The antibody Fv covers a surface of strands and adjoining loops on a lipoyl-binding domain-containing protein from Alphaproteobacteria, where nonpolar side chains lie among charged ones. Structures and changes in binding all come from computation, with nothing measured.

The target sequence, possibly one domain of the protein, is: MSVAPDNVIIGIDATCASVNAYDLVVTDIMVSVGDTVEAEQILMILEYNKVVTEVTAPAPGTVVEILCQLRDEVQVGERLINIRPY

The starting antibody is: VH: EVQLVESGAEVKKPGASVKVSCKASGYTFTDYYMHWVRQAPGQRLEWMGWISTKNRSAKYSQKFQDRVTITRDTSASTAYMELSSLRSEDTAIYYCARGDFDYDSSGTPYIYLGLAYWGQGTLVTVSS VL: QSALTQPASVSGSPGQSITISCTGTSSDDVFFDYVSWFQQHPGKAPKLMLYDVSERPSGVSSRFSGSKSGNTASLTISGLQAEDEADYYCSSRLEVFAFVFGGGTKLTVL

Co-folded model of the target and the binder:
């Protein structure tokens, strides 16, 4: 099993393919703090004007913090989830 | 053309499990979620869950999450729905369905609206 | 799960226009803005007639139109034809990314 250094936290930020997107809505949160996740696993779903963005884990790890709630409006670049990679 | 072909009818006893398959053709399987919807005789359509065929992430209706597992095999372009601990009220036609998507002015593909393509349905009968 | 309320049945004569309503309850419908409509003939899978309130998929007749005001969506069928006789279901997405369907409306064409 490959393990990242223990003190590294990977922050996962809001993105959107639409260039001028703002006030993205958090429409689903599929994980909880403490969950283990796999690479490419969907963590949450954002929407802007019917454009859906899947927020996925870039590496396997443990969810350590969720910084938003269902129905929150978030901005592109806003930190949403922190994970501790393996 | 998009086609979804489901496995054949099943007869099961209470307490058993059933696994229905849905083979997709006519499109890139991993580009779209696959949904499962059931309809008991004379009843409304009932959404059971979806799977992202690209990355395996799945979401289940709260009603079914203890008993349903949705999976897929990308090499076979096939999605599966398994329902365990069957009861007589699980007698229904089980459909797979693929969403279509709307495009915004930038052409982004992941707007998940509507269930545009449906399998033919699989009758599962649970009888004691 | 939240319910969407539809009339149990509607009827009309060939050539008339009819409207089928779909109402979300105020306690349950936060994302009642992705309404779809399905036509289902006996023994057949549902067919998507409208999505996102008023959009028609390719191949659906312009006789089918949709609208929404507040918590009520409407499907209107103009120029009724015998083949329009079927069950019609609305669906919507709730605040959680989950789908719900209405109880269905039987349309009779006489």
């Amino acid at each position: 099993m490959s393990v990242a250094p223990d003190n590294v936290i990977i922050g996962i930020d809001a993105t959107c393919a639409s260039v001028n997107a703002y006030d993205l809505v958090v429409t689903d949160i599929m994980v909880s703090v403490g969950d283990t996740v796999e690479a490419e696993q969907i963590l949450m779903i954002l929407e802007y004007n019917k454009v859906v963005t899947e927020v996925t884990a870039p590496a396997p790890g443990t969810v350590v913090e969720i910084l938003c709630q269902l129905r929150d409006e978030v901005q592109v670049g806003e930190r949403l989830i922190n994970i501790r990679p393996y | 053309e998009v086609q979804l072909v489901e496995s054949g009818a099943e007869v099961k006893k209470p307490g058993a499990s059933v696994k229905v398959s849905c083979k997709a053709s006519g499109y890139t399987f991993t580009d779209y979620y696959m949904h499962w919807v059931r309809q008991a005789p004379g009843q409304r359509l009932e959404w059971m869950g979806w799977i992202s065929t690209k990355n395996r992430s799945a979401k289940y209706s709260q009603k079914f999450q203890d008993r349903v597992t949705i999976t897929r095999d990308t090499s076979a372009s096939t999605a599966y729905m398994e329902l365990s601990s069957l009861r007589s009220e699980d007698t229904a036609i089980y459909y797979c369905a693929r969403g279509d998507f709307d495009y915004d002015s930038s052409g982004t593909p992941y707007i998940y609206l509507g269930l545009a393509y449906w399998g033919q349905g699989t009758l599962v009968t649970v009888s004691s | 799960q939240s319910a969407l309320t539809q009339p149990a049945s509607v009827s009309g004569s060939p050539g008339q226009s009819i409207t089928i309503s779909c109402t979300g309850t105020s306690s349950d419908d936060v994302f009642f803005d992705y309404v779809s409509w399905f036509q289902q003939h006996p023994g057949k899978a549902p067919k998507l007639m409208l999505y996102d309130v008023s959009e028609r998929p390719s191949g659906v007749s312009s006789r089918f139109s949709g609208s929404k005001s507040g918590n009520t969506a409407s499907l209107t069928i103009s120029g009724l034809q015998a083949e329009d006789e079927a069950d019609y279901y609305c669906s919507s997405r709730l605040e959680v990314f989950a789908f719900v369907f209405g109880g269905g409306t039987k349309l009779t064409v006489l």

Numbering is sequential along each chain. Antibody residues are marked VH or VL, and unmarked residues belong to the target. Each trial modifies the reference, the best design so far, and is compared with it.

VH Arg56, in CDR-H2, only grazes Glu38. Does VH Arg56Val compromise predicted binding? No, it roughly matches the reference, which stays. Valine makes no lasting contact, and VH Asn55 loses its hydrogen bond to the Glu40 backbone, while VL Phe31 gains packing on Arg71. The arginine probably contributes little.

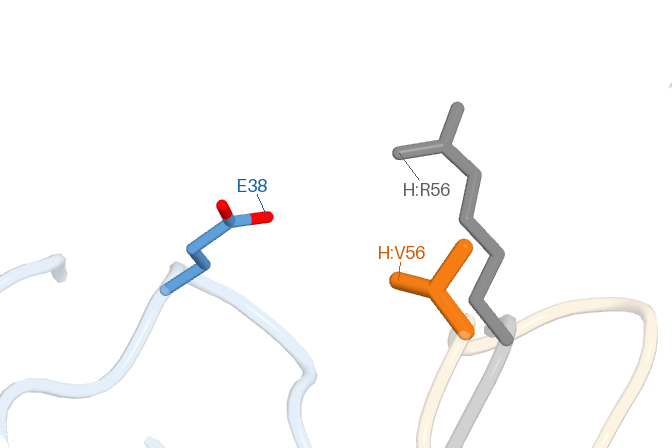
VH Arg56Val is shown near Glu38, with the old side chain gray, the new one orange and target residues blue. Only one of the repeated predictions is pictured each time, with dashes for its possible hydrogen bonds; only those that persist from model to model count as bonds in the text.

VL Glu95, in CDR-L3, packs against Arg71 and forms a salt bridge with it. Is VL Glu95Ile likely to gain or lose affinity? It is predicted to gain, and becomes the reference. Isoleucine gives up the salt bridge but keeps the packing, and VL Phe97 now reaches Val52. An exposed ion pair often earns little against competing water, so covering the nonpolar stem of Arg71 may be worth more.

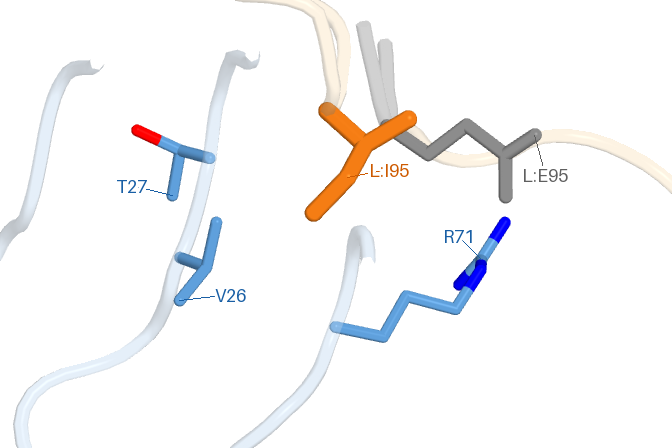
VL Glu95Ile is shown with Val26, Thr27 and Arg71.

VL Phe97, in the same loop, lies against Asp28, Ile45, Glu47 and Val52, with a backbone hydrogen bond to Thr27. Can VL Phe97Leu be regarded as beneficial? No, it is predicted to be detrimental and is dropped. Leucine packs only on Ile45, and its backbone bonds to Asp28 instead. It seems too small to span the strands as an aromatic ring does.

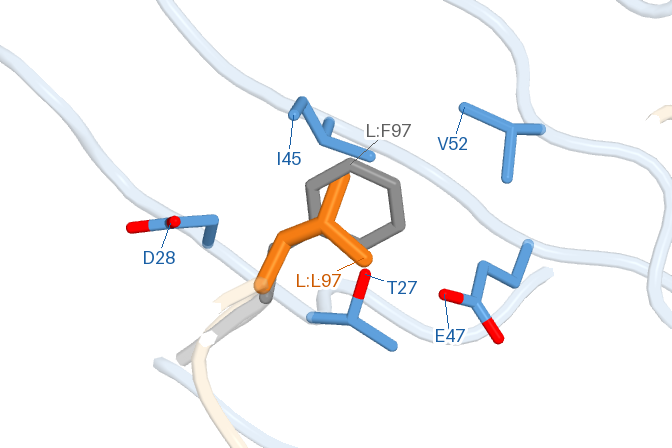
VL Phe97Leu is shown with Thr27, Asp28, Ile45, Glu47 and Val52.

VH Tyr33, in CDR-H1, packs on Glu54 and hydrogen-bonds to it, while VL Ile95 rests on Arg71. Does combining VH Tyr33Arg and VL Ile95Gln improve binding, or is it a liability? It is a large predicted liability and is discarded. The complex cannot be modelled with confidence, so there are no contacts to explain the loss or divide the blame.

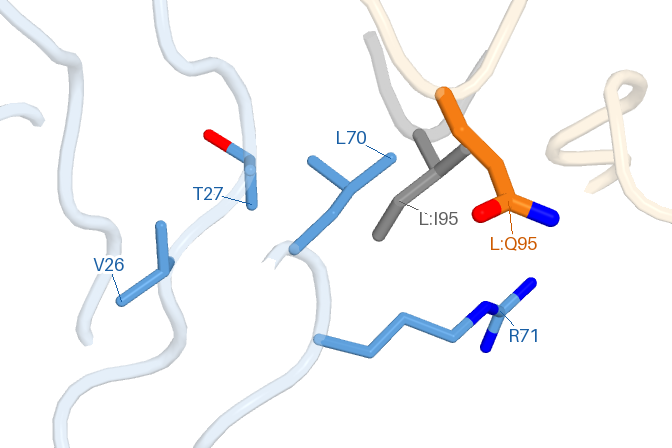
VL Ile95Gln, one replacement of the pair, is shown with Val26, Thr27, Leu70 and Arg71.

VH Asn55 and VH Ser57 both sit against Ile42 in a target loop, the serine also hydrogen-bonding to its backbone. Do VH Asn55Arg and VH Ser57Gln compromise binding? Yes, the prediction worsens and the reference stays. The arginine forms salt bridges with Glu40 and Glu54, and the glutamine keeps the backbone bond, but VH Trp50 comes off Met30. The longer side chains may disturb the seating of CDR-H2, though their effects cannot be separated.

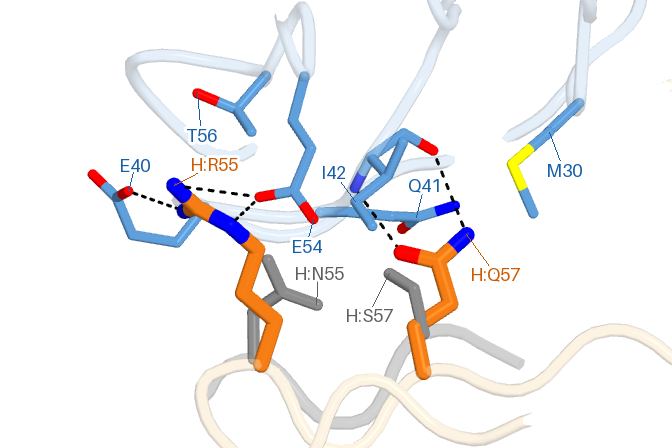
VH Asn55Arg and VH Ser57Gln are shown with Met30, Glu40, Ile42, Glu54 and Thr56.

In the current reference, VH Arg56 forms a salt bridge with Glu38. Is VH Arg56Lys likely to gain or lose affinity? Neither; predicted affinity holds, and arginine stays. Lysine keeps the bridge, and VH Asn55 regains its bond to the Glu40 backbone. Since valine is also tolerated, the charge here appears optional.

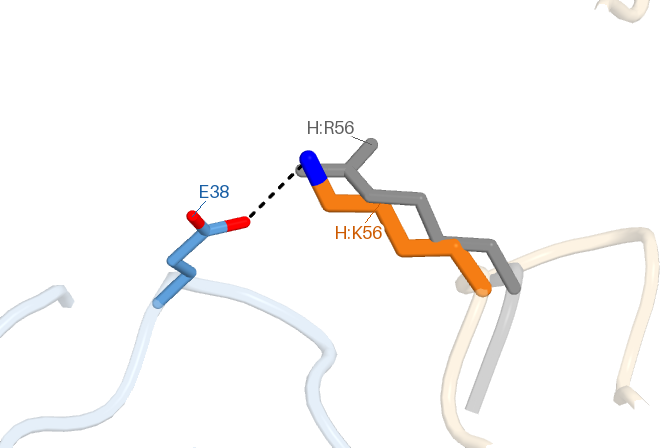
VH Arg56Lys is shown with Glu38.

VH Ser52 lightly brushes Ile42 and Glu54, while in CDR-H3, VH Tyr110 packs on Lys50 and VH Ile111 on Val52. Can VH Ser52Val, VH Tyr110Arg and VH Ile111Leu together be regarded as beneficial? No, they are strongly detrimental in the prediction and are rejected. The valine packs on Ile42, and the leucine keeps Val52 and adds a backbone bond to Lys50, but the arginine scarcely reaches that lysine. Trading a ring for a like charge beside Lys50 is one plausible cause, untested alone.

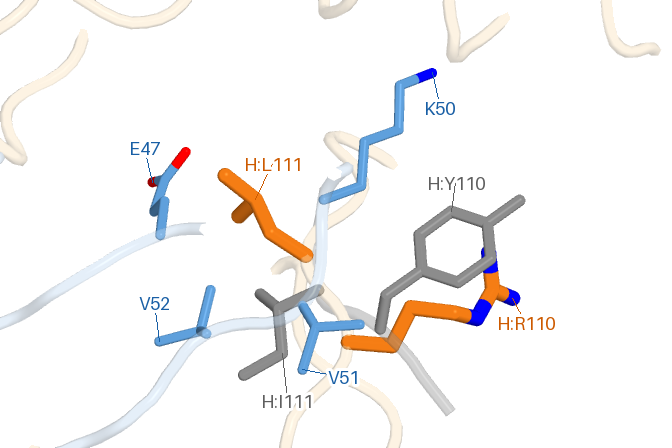
VH Ile111Leu and VH Tyr110Arg are shown with Glu47, Lys50, Val51 and Val52.

VH Ser57 nestles against Ile42 and bonds to its backbone. Does VH Ser57Arg improve binding, or is it a liability? It is a severe predicted liability, so serine stays. No reliable bound arrangement emerges. Despite the acidic residues nearby, arginine may be too bulky so close to the target backbone, which would also fit the loss with the glutamine-containing pair.

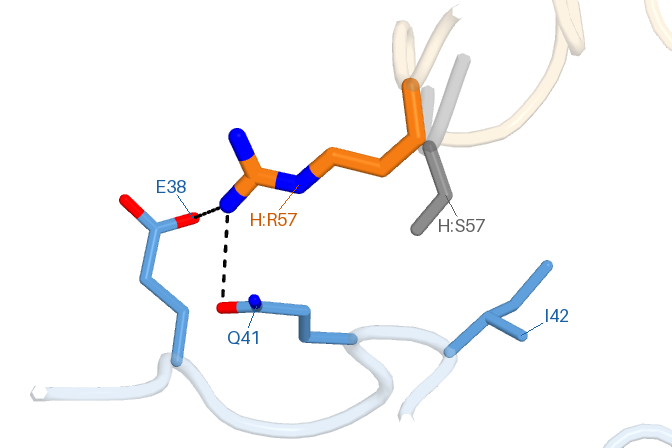
VH Ser57Arg is shown with Glu38, Gln41 and Ile42.

VL Ile95 packs on Arg71. Does VL Ile95Tyr compromise binding? No, it is predicted to match the reference, and isoleucine is retained. The ring covers both Arg71 and Thr27, and the backbone of VL Asp28 bonds to Arg71. The site seems to accept nonpolar surfaces of different shapes without rewarding extra size.

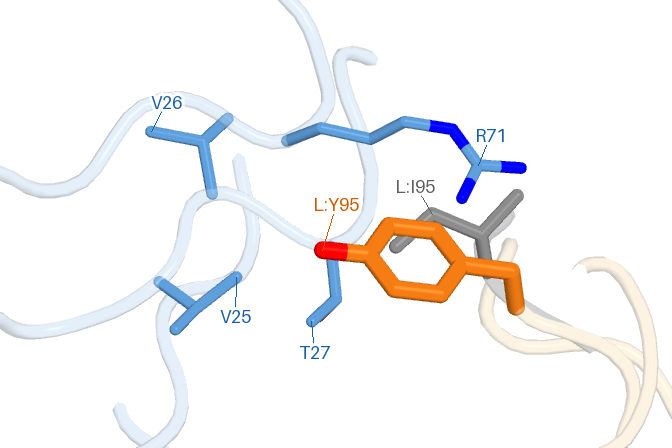
VL Ile95Tyr is shown with Val25, Val26, Thr27 and Arg71.

VH Trp50, in CDR-H2, covers Met30 and Ile45. Is VH Trp50Tyr likely to gain or lose affinity? It is expected to lose a great deal and is set aside. Tyrosine only skims Asp28 and Ile45, and both VH Tyr110 and VL Phe97 lose some packing, although VH Phe101 gains Val52. The broad indole is probably needed to reach across this nonpolar patch.

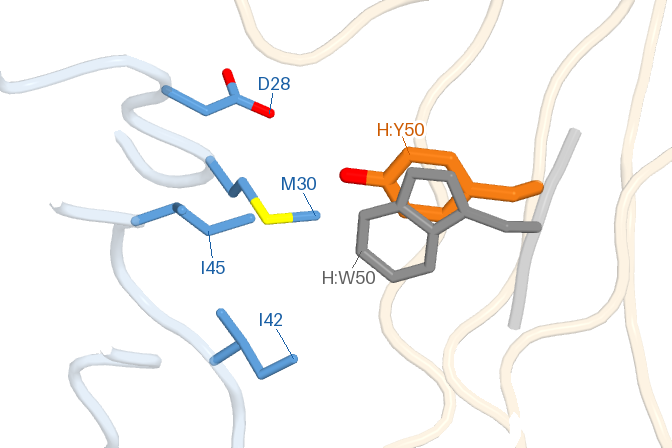
VH Trp50Tyr is shown with Asp28, Met30, Ile42 and Ile45.

VL Ile95 still lies against Arg71. Can VL Ile95Gln on its own be regarded as beneficial? No, it is predicted to be detrimental and is not kept. Glutamine leaves Arg71 for Asp28, and neighboring contacts rearrange. With glutamate and glutamine both behind isoleucine and tyrosine, this position appears to prefer a substantial nonpolar surface. The loss is milder than with VH Tyr33Arg added, which suggests that replacement does harm too.

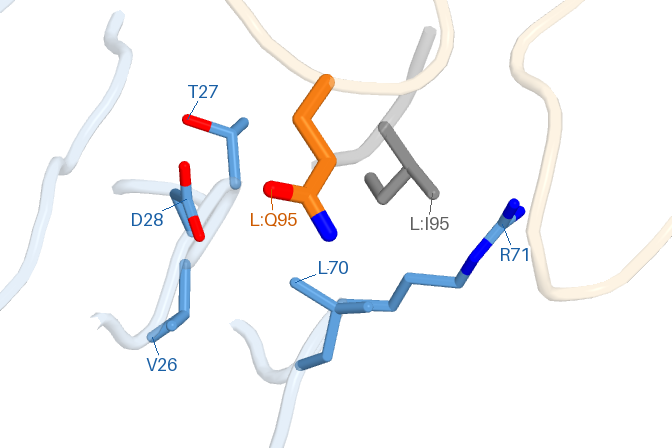
VL Ile95Gln is shown with Val26, Thr27, Asp28, Leu70 and Arg71.

VH Trp50 spans Met30 and Ile45, VL Asp29 in CDR-L1 grazes Arg71, and VL Ile95 packs on it. Do VH Trp50Phe, VL Asp29Glu and VL Ile95Leu improve binding, or are they a liability? They are a major predicted liability, and the reference stands. Leucine maintains the Arg71 packing, but neither phenylalanine nor glutamate holds on to the target. The tyrosine result makes loss of the tryptophan the leading suspect, without clearing the others.

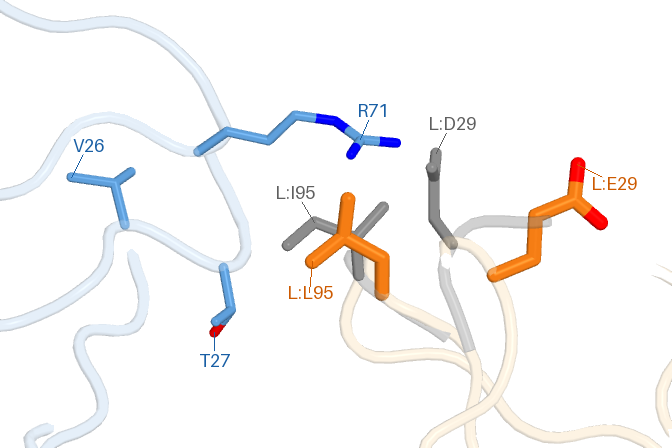
VL Ile95Leu and VL Asp29Glu are shown with Val26, Thr27 and Arg71.

VH Tyr33 bonds to Glu54, VH Ile111 packs on Val52, and VL Tyr34 in CDR-L1 bonds to Glu47 while lying against Lys50. Do VH Tyr33Ile, VH Ile111Thr and VL Tyr34Gly compromise binding? Yes, heavily in the prediction, and none is kept. The new isoleucine and glycine have no persistent contacts, and the threonine just brushes Lys50. Stripping several contacts at once probably explains the loss, but the individual shares are unknown.

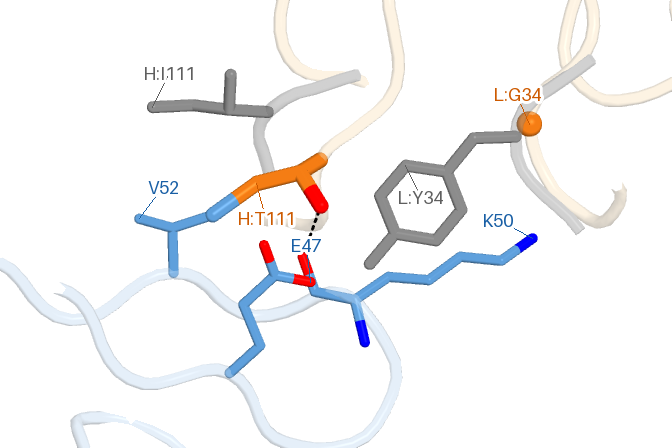
VH Ile111Thr and VL Tyr34Gly are shown with Glu47, Lys50 and Val52.

VH Ser52 sits at the edge of Ile42 and Glu54, and VH Ile111 rests on Val52. Are VH Ser52Ala and VH Ile111Ala likely to gain or lose affinity? They are predicted to gain, and the pair becomes the reference. VH Ala52 touches as lightly as serine did, while VH Ala111 packs on Glu47 and Lys50 and pairs with the Lys50 backbone. Small side chains may allow a closer fit. The backbone bond alone is unlikely to explain it, since the leucine variant has it too, and neither alanine is tested separately.

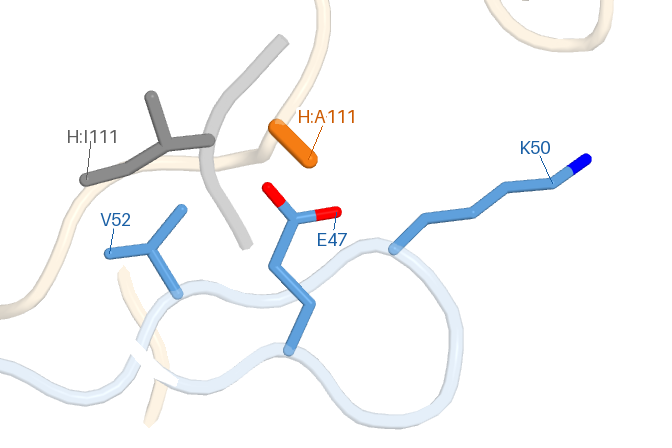
VH Ile111Ala is shown with Glu47, Lys50 and Val52, with the old binder laid onto the new pose.

VH Pro109, in CDR-H3, pairs with the Val52 backbone. VL Phe97 packs on Asp28, Ile45 and Val52, while VL Phe99 has no stable contact. Can VH Pro109Lys, VL Phe97Trp and VL Phe99Tyr be regarded as beneficial? Yes, predicted binding improves, and all are carried forward. The lysine keeps the backbone pairing, packs on Val52 and forms a salt bridge with Glu54. The tryptophan extends its packing to Thr27 and Glu47 and hydrogen-bonds to both, while the tyrosine stays clear of the target. VH Trp50 loses Ile45, which VL Trp97 covers. The added charge pairing and larger ring are plausible contributors, though this trial cannot apportion credit.

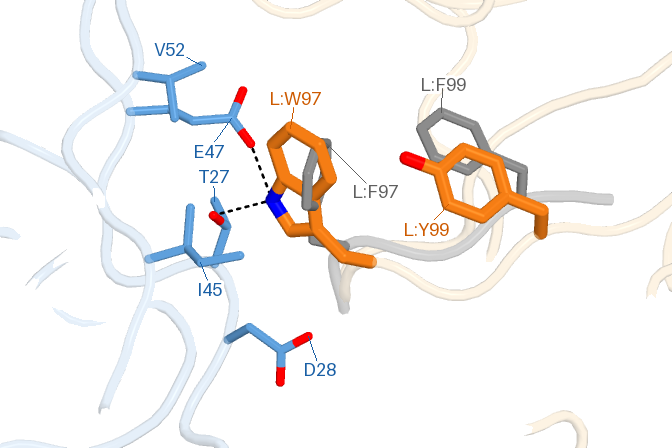
VL Phe97Trp and VL Phe99Tyr are shown with Thr27, Asp28, Ile45, Glu47 and Val52.

VL Tyr34 bonds to Glu47 and packs on Lys50. Does VL Tyr34Gln improve binding, or is it a liability? Neither; it is neutral in the prediction, and tyrosine stays. Glutamine makes only glancing contact with Glu47, so the tyrosine's interactions seem dispensable here, perhaps because VL Arg93 and VL Trp97 also engage that glutamate.

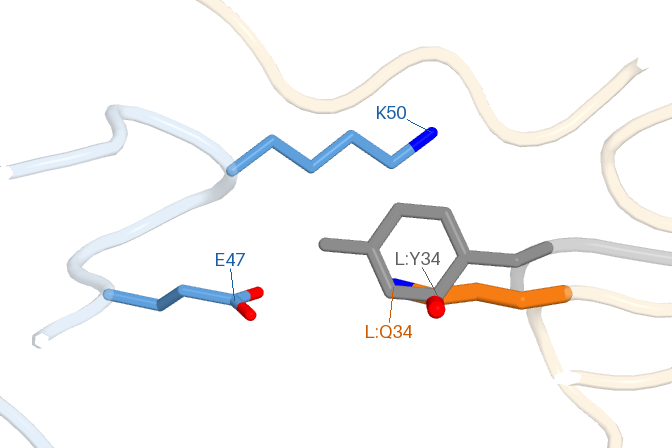
VL Tyr34Gln is shown with Glu47 and Lys50.

VH Lys109 engages Val52 through backbone and packing, and bridges to Glu54. Does VH Lys109His compromise binding? Yes, predicted binding weakens, and lysine stays. Histidine retains only the backbone bond, and VL Trp97 loses its hydrogen bond to Glu47, despite some gains elsewhere. Lysine's reach and dependable positive charge probably suit this spot better.

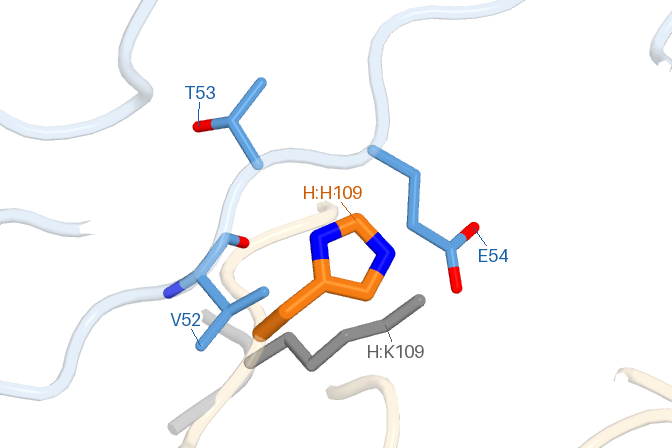
VH Lys109His is shown with Val52, Thr53 and Glu54.

VH Asn55 bonds to the Glu40 backbone and packs on Glu40 and Gln41, VH Ser57 holds Ile42, and VH Lys109 links Val52 and Glu54. Are VH Asn55Ser, VH Ser57Tyr and VH Lys109Pro likely to gain or lose affinity? They are predicted to lose heavily and are rejected. With no trustworthy model of the complex, contacts offer no explanation. Bulk at VH position 57 and loss of the lysine both echo earlier setbacks.

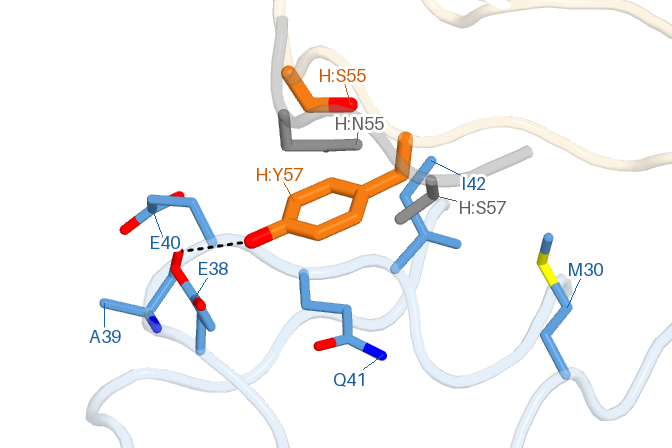
VH Ser57Tyr and VH Asn55Ser are shown with Met30, Glu38, Glu40, Gln41 and Ile42.

The best design overall carries VH Ser52Ala, VH Pro109Lys, VH Ile111Ala, VL Glu95Ile, VL Phe97Trp and VL Phe99Tyr. It is predicted to bind far better than the start, with a confidently modelled interface.

Its sequence is: VH: EVQLVESGAEVKKPGASVKVSCKASGYTFTDYYMHWVRQAPGQRLEWMGWIATKNRSAKYSQKFQDRVTITRDTSASTAYMELSSLRSEDTAIYYCARGDFDYDSSGTKYAYLGLAYWGQGTLVTVSS VL: QSALTQPASVSGSPGQSITISCTGTSSDDVFFDYVSWFQQHPGKAPKLMLYDVSERPSGVSSRFSGSKSGNTASLTISGLQAEDEADYYCSSRLIVWAYVFGGGTKLTVL

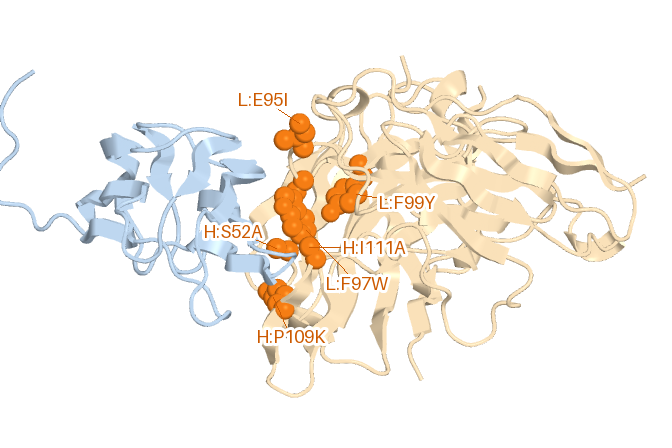
The whole final complex is shown with the target pale blue, the binder pale orange and side chains that differ from the start as orange spheres.

What, then, does this target want from a binder? The predictions favor large aromatics over its nonpolar patch: tryptophan at VH 50 against Met30, and an aromatic at VL 97, tryptophan in the best design, across Ile45 and Val52. They favor isoleucine or tyrosine at VL 95 against Arg71, a small serine at VH 57 beside the Ile42 backbone, and lysine at VH 109 reaching Glu54. Keeping VH Tyr33 and VH Tyr110, and using alanine at VH 52 and VH 111, is supported only by combined replacements. VH 56 and VL 34 tolerate some change.

The predictions argue against shrinking the rings at VH 50 or VL 97, crowding VH 57, and placing glutamate or glutamine at VL 95. On this surface, a new salt bridge is no guarantee of better predicted binding, and close packing often appears to matter more.